# Editing a Minibinder Against a Jatrophihabitans Anti-Sigma Factor Antagonist

The target was an anti-sigma factor antagonist from Jatrophihabitans.

Target sequence: MSSLSLSARRENGTAVLSLDGELDLATVPALRDTALAELGEPGTATLVLDLARLTFLDSTGIGCWIELRNHAEGAGKELALRAVPAAARRTVTIAGLAPVFGIDAS

Starting binder sequence: MSRRERIRRRYIERLRRLLEEALEEGEDADELRERFEEEIEEAVRAAQRASEEDRRAFLRAYGEMHRILFEFVRELRRRQ

Predicted complex (target, then binder):
Amino acid sequence: MSSLSLSARRENGTAVLSLDGELDLATVPALRDTALAELGEPGTATLVLDLARLTFLDSTGIGCWIELRNHAEGAGKELALRAVPAAARRTVTIAGLAPVFGIDAS
Amino acid sequence: MSRRERIRRRYIERLRRLLEEALEEGEDADELRERFEEEIEEAVRAAQRASEEDRRAFLRAYGEMHRILFEFVRELRRRQ
Repeated sequence: MSSLSLSARRENGTAVLSLDGELDLATVPALRDTALAELGEPGTATLVLDLARLTFLDSTGIGCWIELRNHAEGAGKELALRAVPAAARRTVTIAGLAPVFGIDAS
Repeated sequence: MSRRERIRRRYIERLRRLLEEALEEGEDADELRERFEEEIEEAVRAAQRASEEDRRAFLRAYGEMHRILFEFVRELRRRQ
């Protein structure tokens, strides 16, 4: 059974949400709800997803990141990814999304 | 209607048809996920060969597709 643990911290206008575990169709709802709540905070200008402890990612997880980024743009805010795992980096790069999330396509 | 809106409508309509078929066939969330992933994988490969403008339009539609899929899967699991 897949699981995802989320932890958040705030520093000035930036909220950092750390993902620990698996991001797939079963766990996307938790990420989506938490991230939208963070983006809804008046003091938040940027939401950073810290992926250092992410152990699994599929297309539904990437789709969730795209949904969140589109939402942030509509609210005049920014979504960024940090510590993108190598396999996820390749998938994001192949889809042409690396510039959208500000990650190195190497 | 703009090219961006035509692209969006096409992908959203494809998703809605997939969801209707899933309901009619009695598919569970795992079966739906597999069909969606096949659809998405194909669409991503096509977008790699598209113009930058069309690729960007696809990305906006992709995000909306996932929002709709998420709500649908939540409903499926409530029924089970």

All complexes described here were modeled by computer, so structures and binding outcomes alike are predictions rather than measurements.

## Trial 1: F70->V

Consider F70->V in the binder's third helix. Relative to the starting design, it raised the predicted affinity. The phenylalanine had rested against target P29 and R32, and the smaller valine retained only P29. Binder H66 gained hydrogen bonds to target E67 and the backbone of C64, while binder R77 left target A26. Removing the ring may have let the helix settle more closely. This variant became the parent, the design on which further edits were made.

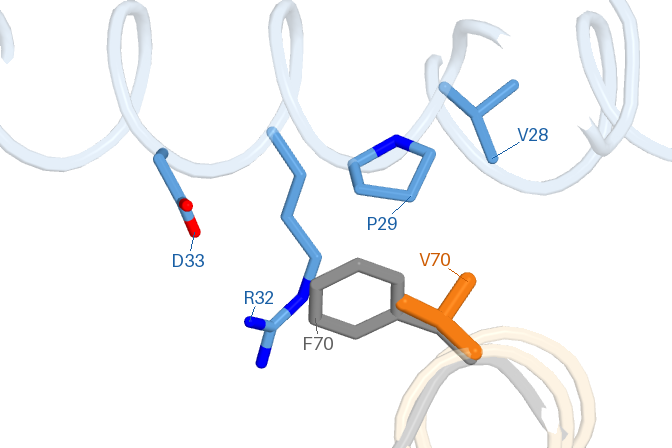
F70->V beside target V28, P29, R32 and D33, with the old side chain in gray, the new one in orange and target residues in blue. Here and below, any dashes link polar atoms that lie close in one sampled model; some don't hold up in repeat predictions, and the text doesn't count them.

## Trial 2: L69->A

The L69->A variant showed greatly reduced binding in the prediction. The leucine, on the third helix, had lain against target L25, a nonpolar loop residue. With alanine, the binder could not be placed reliably on the target. A methyl group was probably too short to cover L25. The parent kept L69.

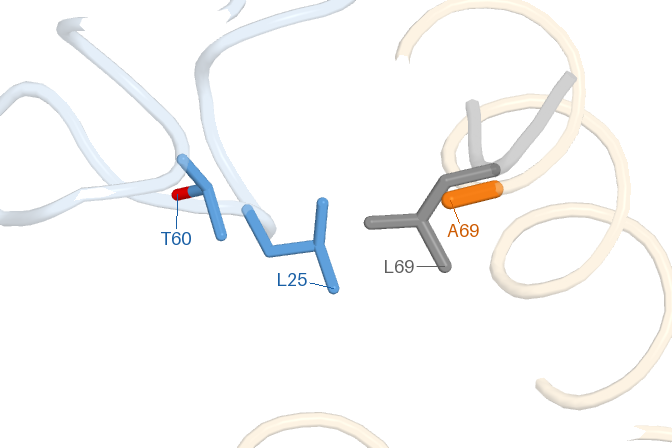
L69->A with target L25 and T60.

## Trial 3: V73->L

When V73->L was introduced one helical turn farther along, the computed verdict was a large improvement. Both side chains touched target L25, but the binder shifted. On its second helix, R33 moved from target L25 to T60, F36 left T60, and V44 reached target G96. Binder E37 met target S59 and no longer sat near the like charge of D58. Leucine's longer reach may have favored this arrangement. The variant became the parent.

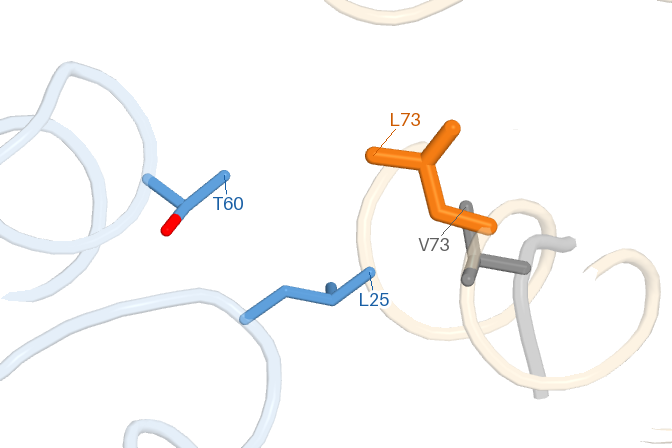
V73->L with target L25 and T60, the old binder superimposed on the new pose.

## Trial 4: Y62->S

The model indicated that Y62->S severely weakened the interface. The tyrosine, on the third helix, had covered target I66 and L97, and the serine variant had no dependable docking position. Serine retained a hydroxyl but lacked the ring, which suggested that this hydrophobic patch needed a broad nonpolar surface. The edit was discarded.

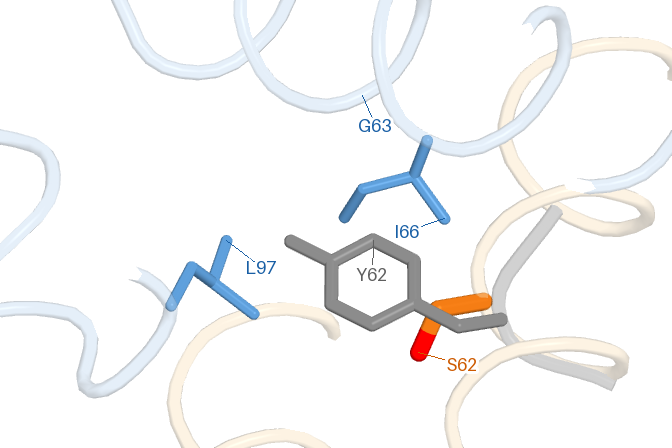
Y62->S with target G63, I66 and L97.

## Trial 5: E37->R

Given E37->R, the binder was expected to bind far worse. The glutamate had nestled against target S59 and formed a hydrogen bond with it. After the charge reversal, no convincing complex emerged. Arginine is longer and donates hydrogen bonds where glutamate accepts them, so it may have suited S59 poorly despite the acidic target D58 nearby. E37 stayed.

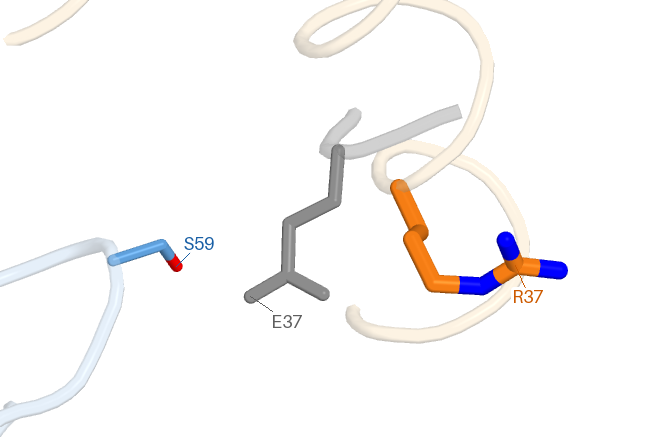
E37->R with target S59, the variant superimposed on the parent's pose.

## Trial 6: L59->V, Y62->Q, L73->F and R74->L

Consider L59->V, Y62->Q, L73->F and R74->L together, all on the third helix. Predicted affinity fell far below the parent's. Binder L59 had touched target V100 and made a backbone hydrogen bond to N70, while Y62 had covered target I66 and L97. Binder L73 had met target L25, and R74 had touched target L25 and P29 and bonded to the L25 backbone.

The variant's placement was too uncertain to reveal new contacts. Losing the ring at position 62 echoed trial 4, but no single edit could be blamed. The set was rejected.

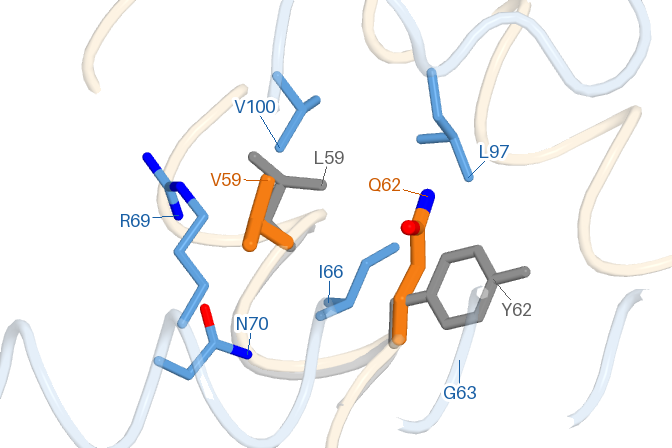
L59->V and Y62->Q with target I66, N70, L97 and V100, the variant superimposed on the parent's pose.

## Trial 7: R33->L, E37->A, L59->T and Y62->T

The variant carrying R33->L, E37->A, L59->T and Y62->T showed much weaker modeled binding and could not be docked with any certainty. The first two edits changed the partners of target T60 and S59, with alanine unable to supply the glutamate's hydrogen bond. The threonines replaced larger side chains facing target V100, I66 and L97. Any of these changes could have contributed, and none was kept.

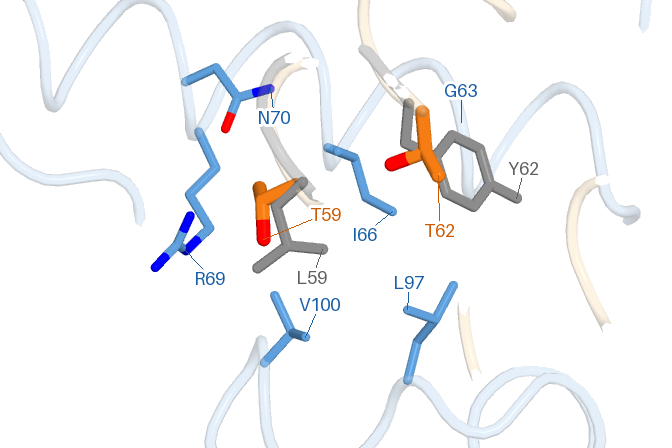
L59->T and Y62->T with target I66, N70, L97 and V100, the variant superimposed on the parent's pose.

## Trial 8: R33->Q

With R33->Q introduced, the predicted result was better binding. The arginine had simply leaned on target T60. Glutamine preserved that contact and added hydrogen bonds to target D58 and S59. Its shorter side chain ends in an amide that can both donate and accept, which apparently suited this polar edge of the site. The variant became the parent.

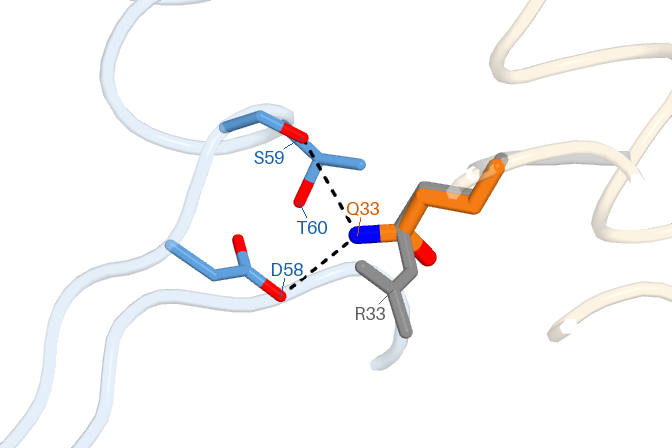
R33->Q with target D58, S59 and T60.

## Trial 9: Q33->D

According to the model, Q33->D weakened the interface sharply. Where glutamine had engaged target D58, S59 and T60, aspartate left the binder without a credible position. It was shorter, lacked a side-chain hydrogen bond donor and carried a negative charge that target D58 would probably repel. Q33 remained.

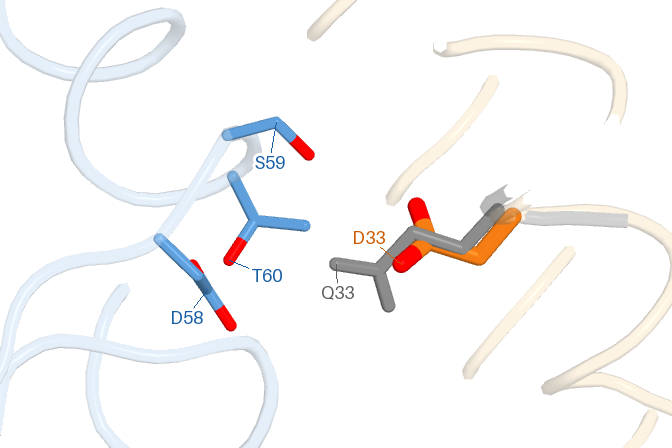
Q33->D with target D58, S59 and T60.

## Trial 10: E41->R

With E41->R on its second helix, the binder was predicted to bind about as well as before. The glutamate had made no consistent target contact, and the arginine only grazed target I94. Binder R77 also came against target L25. Position 41 seemed too peripheral for its charge to matter much, and the parent was unchanged.

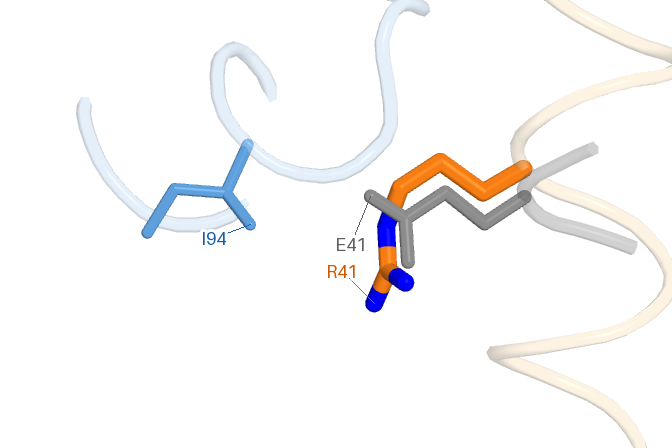
E41->R with target I94.

## Trial 11: Q48->R

Consider Q48->R, farther along the same helix. Computed affinity was neither clearly raised nor lowered. Glutamine had formed a hydrogen bond to the backbone of target G96, whereas arginine merely brushed that residue. The bond therefore appeared dispensable, but the edit offered no advantage and was not adopted.

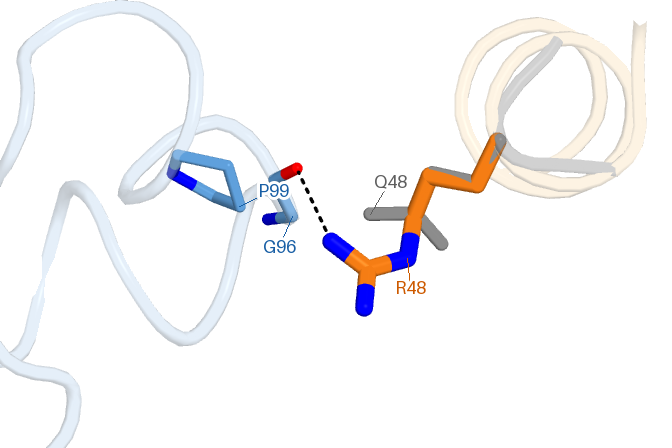
Q48->R with target G96 and P99.

## Trial 12: I40->M

The I40->M variant showed essentially unchanged predicted binding. Neither side chain at this second-helix position engaged the target consistently. Elsewhere, binder V70 gained contact with target T60, while binder H66 drew away from target C64 and lost its hydrogen bonds to the T60 and C64 backbones. Those bonds may have contributed little. The parent kept I40.

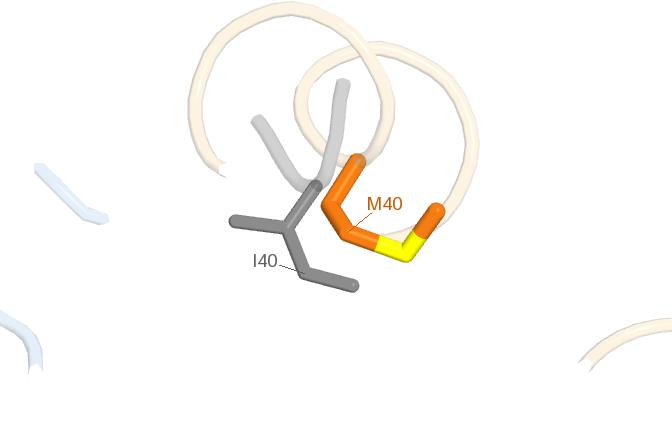
I40->M, with no target residue close enough to be drawn.

## Trial 13: V44->E

When V44->E was introduced, the model's verdict was a large impairment. The valine, on the second helix, had fitted against target G96 and L97. Glutamate instead touched target T91 and I94 and formed a hydrogen bond to T91, and binder R77 reached target L25. The new bond probably could not repay the lost nonpolar contact and the cost of drawing a charge away from water. V44 was retained.

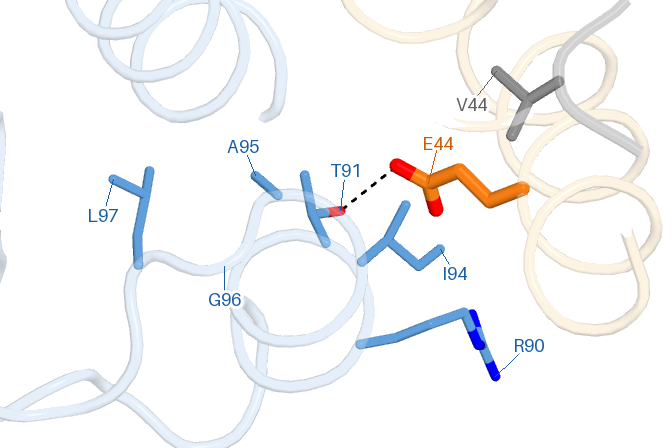
V44->E with target T91, I94, G96 and L97.

## Trial 14: Y62->W

Modeling indicated that Y62->W weakened the interface, though less than serine had. Tryptophan still covered target I66 and L97 and also reached target I62. Binder V44 moved from target L97 to A95, and binder Q48 and H66 lost hydrogen bonds to the backbones of target G96 and T60, respectively. Binder R60 gained a salt bridge to target E73, and binder H66 met target E67. The larger ring seemed to cover the patch at the expense of its neighbors' fit. Y62 stayed.

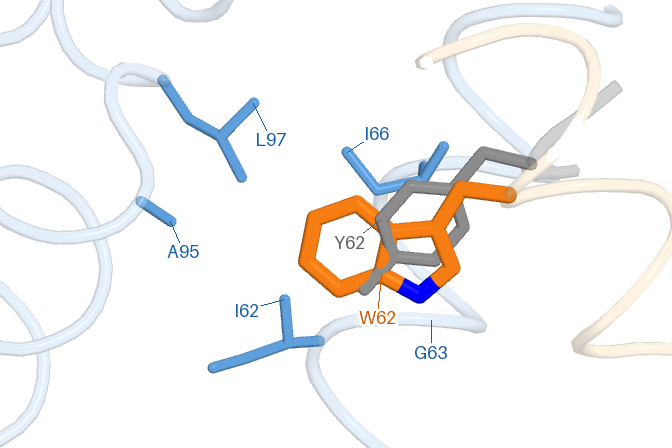
Y62->W with target I62, G63, I66, A95 and L97.

## Trial 15: I40->M, E41->R, H66->T and R74->L

Given I40->M, E41->R, H66->T and R74->L together, the binder was expected to bind better. M40 remained clear of the target, and R41 skimmed target I94. Binder H66 had touched target T60, G63 and C64, with hydrogen bonds to the T60 and C64 backbones; threonine touched only G63. Leucine at position 74 kept contact with target L25 but gave up P29 and arginine's bonds to the L25 and A26 backbones. Binder V70 gained target T60.

Because I40->M and E41->R had each been neutral alone, a better fit along the third helix was a plausible explanation. However, neither edit there was tested alone, and the gain could have depended on the combination. All four edits entered the parent.

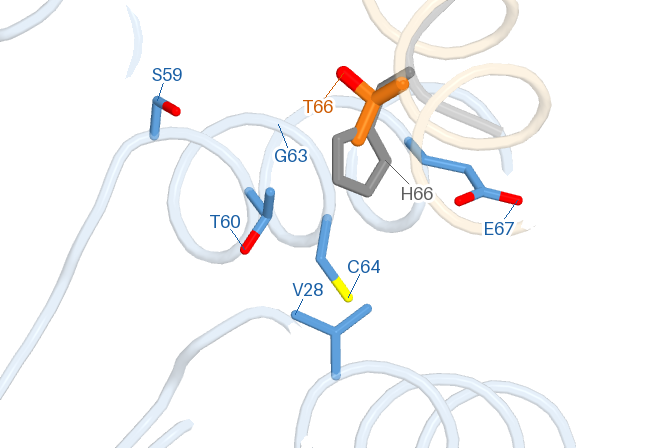
H66->T with target T60, G63, C64 and E67.

## Trial 16: L73->I

Consider L73->I. Relative to the parent, predicted affinity dropped steeply. Isoleucine still touched target L25, while binder T66 gained target T60 and binder Q33 lost its hydrogen bond to target S59. These small changes did not fully explain the drop. Like the original valine, isoleucine branches next to the backbone, a shape that may have fitted less well than leucine's. L73 was kept.

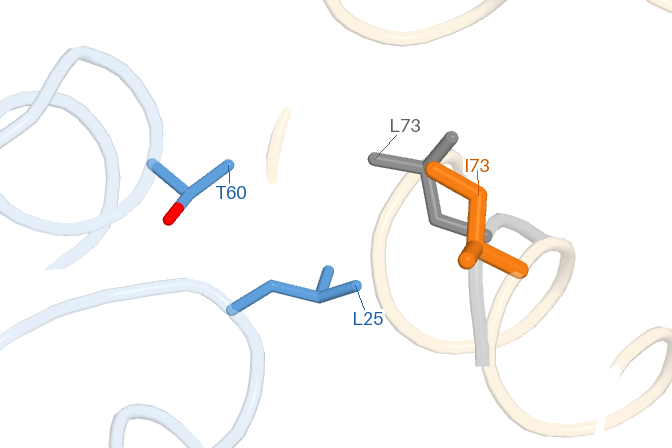
L73->I with target L25 and T60.

## The final design and what the target favors

The best design came from trial 15 and carried R33->Q, I40->M, E41->R, H66->T, F70->V, V73->L and R74->L. Its modeled interface was well defined, and it was predicted to bind far better than the starting design.

Final binder sequence: MSRRERIRRRYIERLRRLLEEALEEGEDADELQERFEEEMREAVRAAQRASEEDRRAFLRAYGEMTRILVEFLLELRRRQ

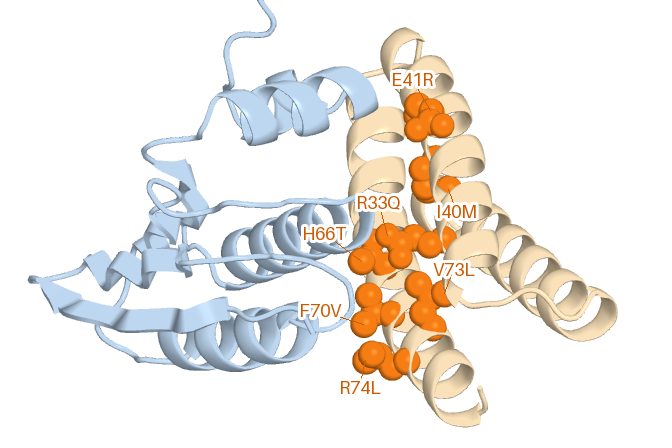
The final complex, with the target in pale blue, the binder in pale orange and side chains that differ from the start as orange spheres.

The predictions favored nonpolar side chains of the right shape around target L25. Binder position 73 did best with leucine, position 69 preferred leucine to alanine, and position 70 preferred valine to phenylalanine. Binder L74 and R77 also lay against L25 in the final model.

At the hydrophobic patch around target I66 and L97, the predictions favored tyrosine at binder position 62, supported by valine at 44. At the polar edge formed by target D58, S59 and T60, they favored the hydrogen-bonding side chains of binder Q33 and E37. Binder positions 40, 41 and 48 tolerated the substitutions tried, and the small T66 facing target G63 was favored only as part of a combination.

The changes to avoid in the binder, according to the models, were shortening L69, branching next to the backbone at 73, shrinking or enlarging Y62, placing an acid at 33 or 44, and reversing the charge at 37. Overall, the predictions rewarded well-fitted nonpolar contact and suitably placed polar groups, while an added hydrogen bond alone was no guarantee of improvement.